The target is an acid phosphatase from Ochrophyta.

Target sequence: MSASAASGYLAPLPSNKPKLIAFDLDGTIWSPDMYMLWGGGSPFTPQSSVLLKDCSNKDVKLLGISGEILDELKGGVGGDSIVWEETKTAWVSCTDEPEWAQECMRLFKTPSGSDLKSKIDLEMIHKSNKQTHFNELKEVTGIGFEEMLFFDNERYNCDSVSKLGVKCVHCPEGMTLDIWNSGLRLFD

Starting minibinder sequence: MEFDEDDYMDFLLKYKVRMNPDGELEFLPADSSDPNGEPVISDPEEYRYLSALFLYFKDPDRLRELLR

The two are predicted to dock like this:
Amino acid sequence: MSASAASGYLAPLPSNKPKLIAFDLDGTIWSPDMYMLWGGGSPFTPQSSVLLKDCSNKDVKLLGISGEILDELKGGVGGDSIVWEETKTAWVSCTDEPEWAQECMRLFKTPSGSDLKSKIDLEMIHKSNKQTHFNELKEVTGIGFEEMLFFDNERYNCDSVSKLGVKCVHCPEGMTLDIWNSGLRLFD
Amino acid sequence: MEFDEDDYMDFLLKYKVRMNPDGELEFLPADSSDPNGEPVISDPEEYRYLSALFLYFKDPDRLRELLR
């Protein structure tokens, strides 16, 4: 039985928790996409826990409630790490600038003050179709595709990955509360 | 305008994308480690095709905006 949202969870817990939750980065966790920062990019400088500037003073900012979600999954303020203790977290990204993405995930902070990188168990960051990334996740973890939940702002990635049996949520505005809830409902 | 998913997969394996300061896409070899490397697509028809292919899958709203 899932605990109610009134107990400090962002949304009602699902009846059956996914064993792995994966997130795209560009356009899902933060904006803009790294390829849009050419003429700039690294080094990035934090302006706040949710806002960075690249070297040409362009903004990169966290989307939605990304930090709050990661805190809930990995024991931050307002979260219950016991509830999610058996759920793995992953990045799944095809960014053209993986080194810039690594820098950003170390510089952004969640509400608990943790960097984003500390909240993720597995990173699949390389140029390929995302079915490749999910085959790698299955190989490393032994977790079946039907037990995986994936959020991506690109419909093509969601359609492609869902063909494996992964439960996918298209999030055109990134990780909003409504998107998070709709993903959890796929496991009710 | 319709694009083949196999062409997009081939594109992902061949090219790295960047957006220059003028907001224009540039294409480098996928294995390029030089962030200041020269773009590799000089033929204007190939450039337009690859740009449309990339945007169709990556950012279809931007493709629609550019084609208006």

All structures and effects described here come from comparing computed models of the complex, not from measurement.

The first step is M9W, in helix 1 of the binder, where methionine rests against target N129. Applied to this binder, M9W yields a tighter predicted binder of the target. The tryptophan packs against target S128 and N129 and hydrogen-bonds to target Y156, while the backbone of binder L12 gains a hydrogen bond to target K127. The indole probably suits this site because it offers both a broad surface and a hydrogen-bond donor. The variant becomes the parent sequence, on which further mutations are made.

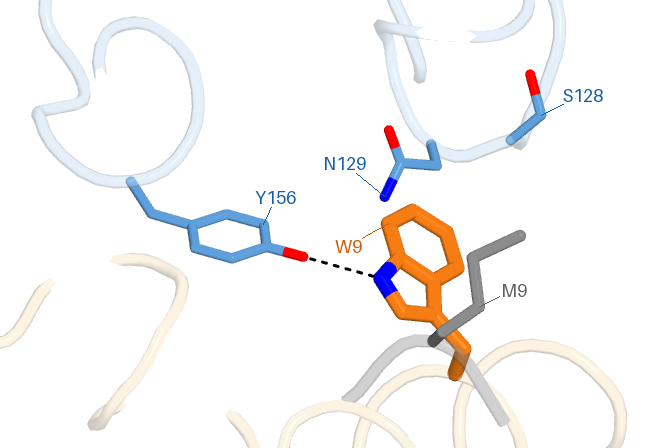
M9W is shown with target S128, N129 and Y156, with the old side chain in gray, the new one in orange and target residues in blue. Each close-up shows one of several predicted models, with close polar atoms joined by dashes; a bond that most other predictions lack is treated as absent in the text.

N20S shortens a strand 1 residue that lies against target W38. The predicted binding outcome, with the parent sequence as the point of comparison, is a wash. Serine only grazes W38, which suggests that the asparagine's contact contributes little. N20 is retained.

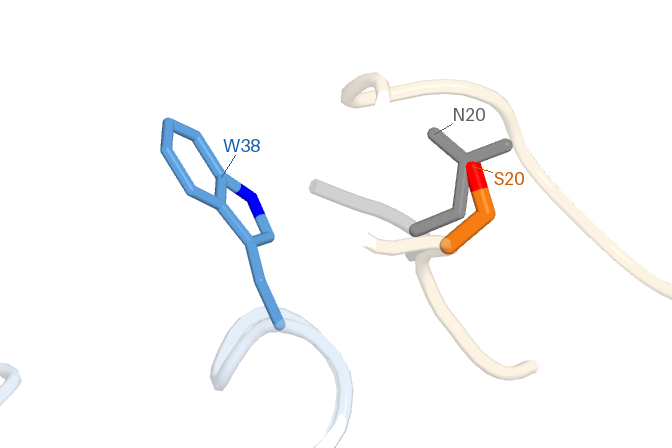
N20S is shown beside target W38.

P21L alters the adjacent loop position, where proline also touches target W38. After this mutation, the modelled affinity is about the same. Leucine meets the same tryptophan, so one nonpolar contact apparently substitutes for another. The parent sequence keeps P21.

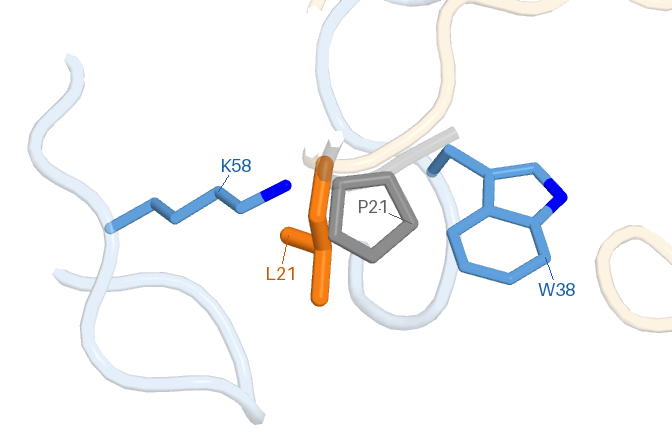
P21L is shown with the target's W38 and K58.

D59W places a large aromatic side chain at a loop position where aspartate makes only marginal contact with target M36. The variant's computed affinity is lower than that of the parent sequence. Tryptophan does pack against M36, so the contacts do not explain the loss. The mutation is discarded.

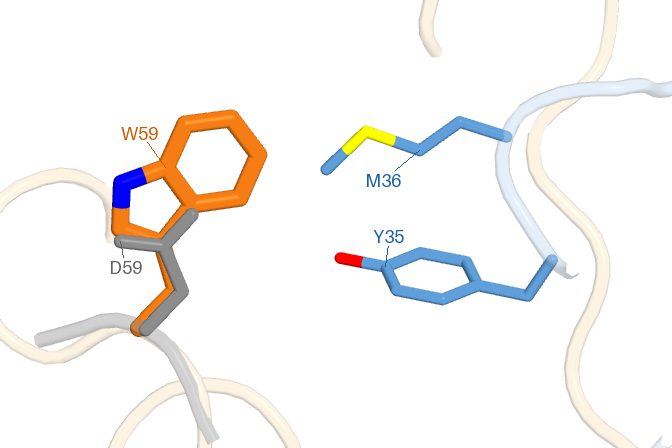
D59W is shown with target Y35 and M36.

L12R changes a helix 1 leucine that lies against target K127 and hydrogen-bonds to it through the backbone. Of the two, the parent sequence and the L12R variant, the better predicted binder is the variant. Arginine preserves the backbone bond and adds a salt bridge to target D96 and a hydrogen bond to the backbone of target C94. Binder W9 also gains contact with C94. These interactions, open to a long cationic side chain but not to leucine, seem to outweigh the nearby positive charge of target K127. L12R joins M9W in the parent sequence.

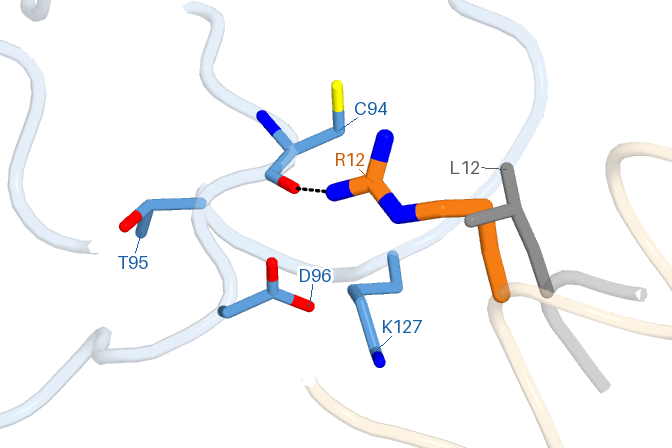
L12R is shown with target C94, T95, D96 and K127.

K58L replaces a lysine in binder helix 2 that forms salt bridges with target D33 and E154 and packs against target Y35 and E154. This mutation is predicted to yield a looser binder. Leucine maintains the packing but forms neither salt bridge, and the likely cost is leaving the acidic pair without its positive partner. The binder keeps K58.

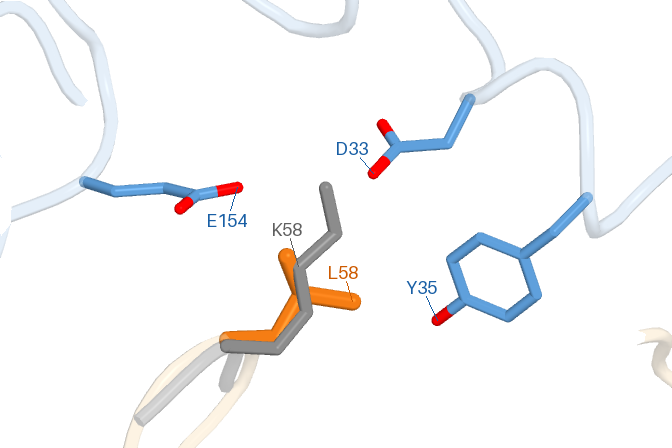
K58L is shown with target D33, Y35 and E154.

W9F puts a smaller ring where tryptophan contacts target C94, S128, N129 and Y156 and hydrogen-bonds to Y156. Relative to the parent sequence, the modelled outcome is a loss. Phenylalanine still touches S128, N129 and Y156, but the C94 contact and the hydrogen bond disappear, as does the packing of binder V17 against target Y35. An aromatic ring alone appears insufficient without the reach or donor group of the indole. W9 stays.

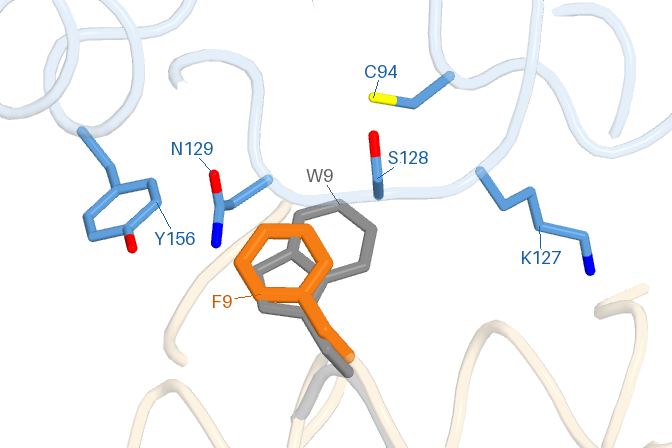
W9F is shown with target C94, K127, S128, N129 and Y156.

A30E adds a negative charge at a loop position where alanine just brushes target K127. After A30E, the expected affinity is essentially unchanged. Glutamate forms a salt bridge with K127 but also approaches the negatively charged target D96. Binder K16 and V17 lose their contacts with D96, including a backbone hydrogen bond from V17, which also stops packing against target Y35. Repulsion and lost contacts may cancel the new ion pair. The mutation is not carried forward.

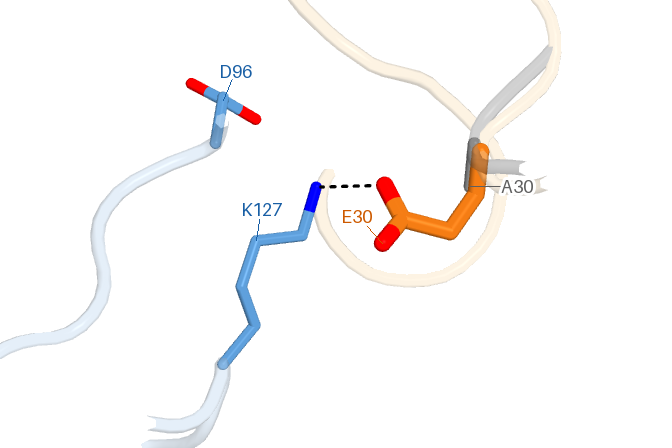
A30E is shown with target D96 and K127.

The next step, E26T, changes a strand 2 residue that is only lightly in contact with target W38. The variant's predicted affinity roughly matches that of the parent sequence. Threonine has no persistent contact with the target. Elsewhere, binder R18 gains a salt bridge to target E97, and binder V17 loses its packing against target Y35. Position 26 is probably too peripheral to matter much, and E26 remains.

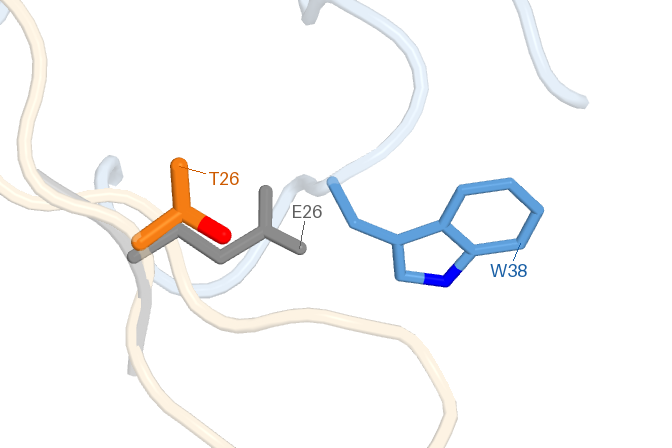
E26T is shown with target W38.

F57Y adds a hydroxyl to a helix 2 ring that sits against target Y156. Between the parent sequence and this variant, neither is predicted to bind better. Tyrosine keeps the contact and makes no new hydrogen bond to the target, suggesting that the shared ring does the work. F57 is retained.

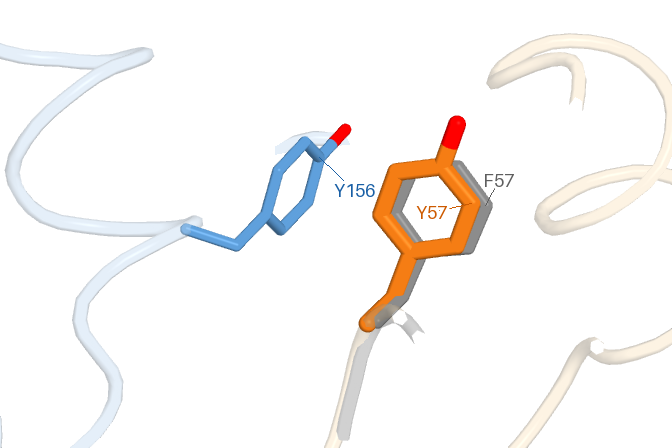
F57Y is shown beside target Y156.

F54Y makes the same substitution one helical turn earlier, where phenylalanine meets target Y35. In the models, it yields a binder about equivalent to the parent sequence. The Y35 contact persists, and binder P35 gains a contact with target W100 without evident benefit. The hydroxyl again seems merely tolerated, and F54 stays.

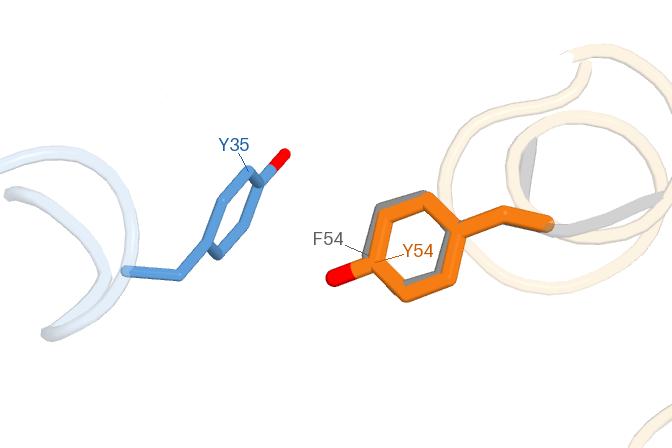
F54Y is shown beside target Y35.

E5Y replaces a helix 1 glutamate that both packs against and hydrogen-bonds to target Y156. The computed outcome against the parent sequence is neither a gain nor a loss. The new tyrosine touches target Y156 and S160 and hydrogen-bonds to target N157. However, Y156 loses its hydrogen bonds with binder positions 5 and 9, and binder V17 no longer packs against target Y35. The gains and losses plausibly balance, and the mutation is set aside.

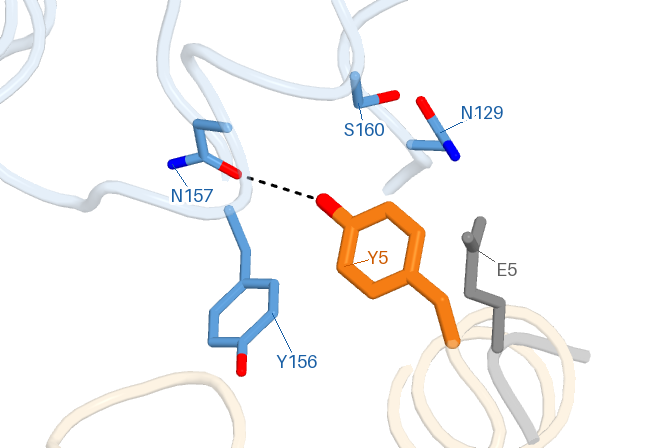
E5Y is shown with target N129, Y156, N157 and S160.

E5D shortens the same glutamate beside target Y156 while preserving its charge. After E5D, the predicted affinity is about the same as that of the parent sequence. Aspartate reproduces the packing and hydrogen bond with Y156, although the contact between binder V17 and target Y35 is lost. Together with E5Y, this suggests that position 5 accepts polar groups on side chains of quite different sizes. E5 is kept.

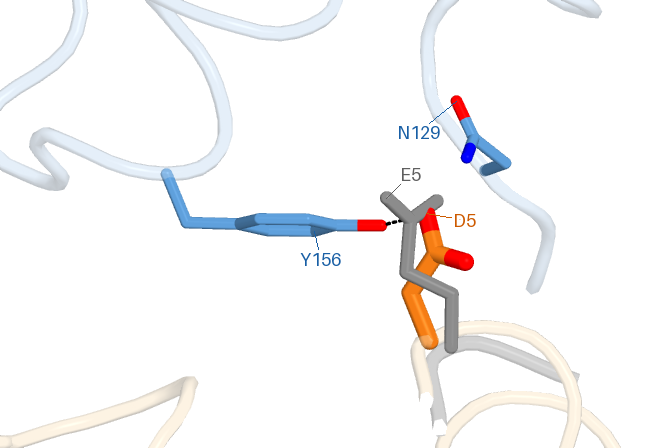
E5D is shown with target N129 and Y156.

W9M restores the starting methionine, now alongside R12, in place of the tryptophan that spans target C94, S128, N129 and Y156. Compared with the parent sequence, the variant has a far lower modelled affinity. Methionine reaches only S128 and N129 and makes no hydrogen bond to Y156. Binder E5 also loses its hydrogen bond to Y156, and binder R12 loses its bond to the C94 backbone. Tryptophan thus appears to support its neighbors' interactions as well as its own, which may explain why this loss exceeds that of W9F. The reversion is rejected.

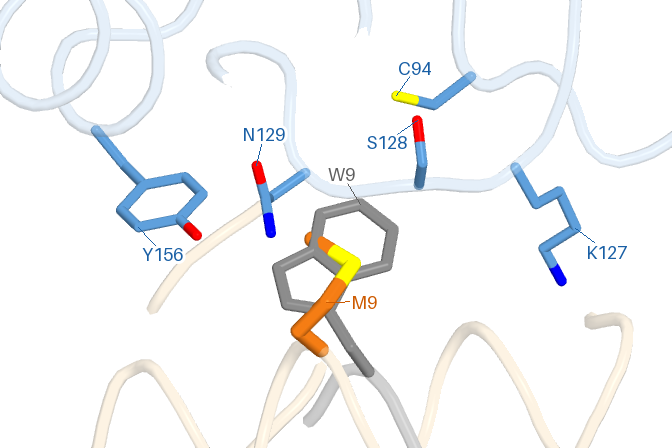
W9M is shown with target C94, K127, S128, N129 and Y156.

P21L is tested again, this time with R12 present, at the loop proline that rests on target W38. Of the parent sequence and the variant, neither emerges as the better predicted binder. Leucine once more takes over the W38 contact, apparently with no advantage from its extra bulk. P21 remains.

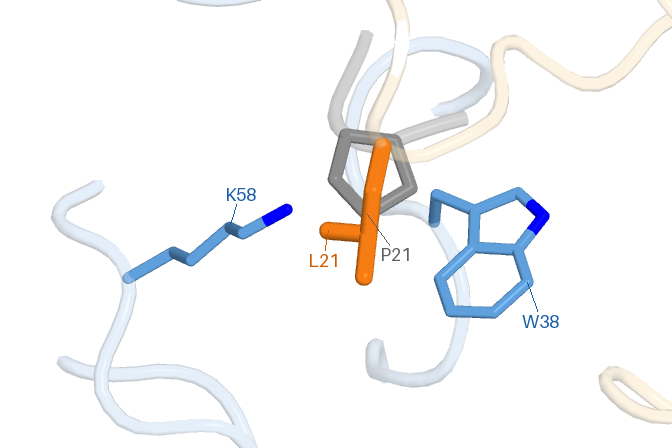
P21L is shown near target residues W38 and K58.

The best design overall is M9W/L12R, which is predicted to bind far better than the starting sequence and has a confidently modelled interface.

Final sequence: MEFDEDDYWDFRLKYKVRMNPDGELEFLPADSSDPNGEPVISDPEEYRYLSALFLYFKDPDRLRELLR

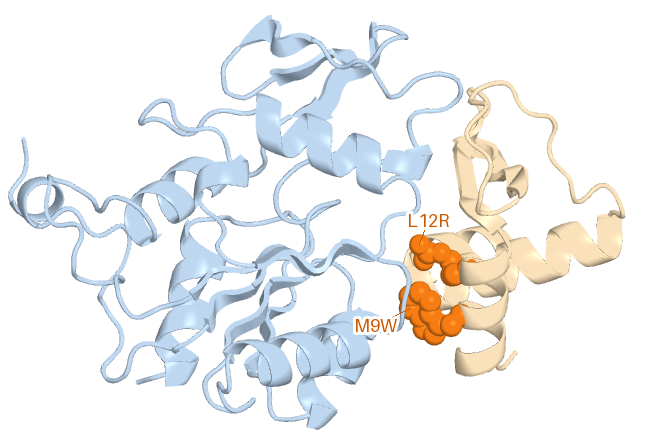
The whole final complex is shown with the target in pale blue, the binder in pale orange and the M9W/L12R side chains as orange spheres.

Against this target, the predictions favor tryptophan at binder position 9, where it spans target C94, S128, N129 and Y156 and hydrogen-bonds to Y156. They also favor long, positively charged side chains facing the target's acidic residues: arginine at position 12 for D96 and the C94 backbone, and lysine at position 58 for D33 and E154. Binder strand 1 supplies backbone hydrogen bonds from Y15, V17 and M19 to target K127, D96 and Y35, respectively, although no mutation tests these positions directly.

The surrounding positions are more permissive in the models. Phenylalanine or tyrosine serves at binder positions 54 and 57, against target Y35 and Y156, and glutamate, aspartate or tyrosine serves at position 5. The substitutions at positions 20, 21 and 26, around target W38, make little difference, as does an acid at position 30 that pairs with target K127 but lies close to target D96. The predictions disfavor phenylalanine and especially methionine at position 9, leucine in place of the charge at position 58, and tryptophan at position 59.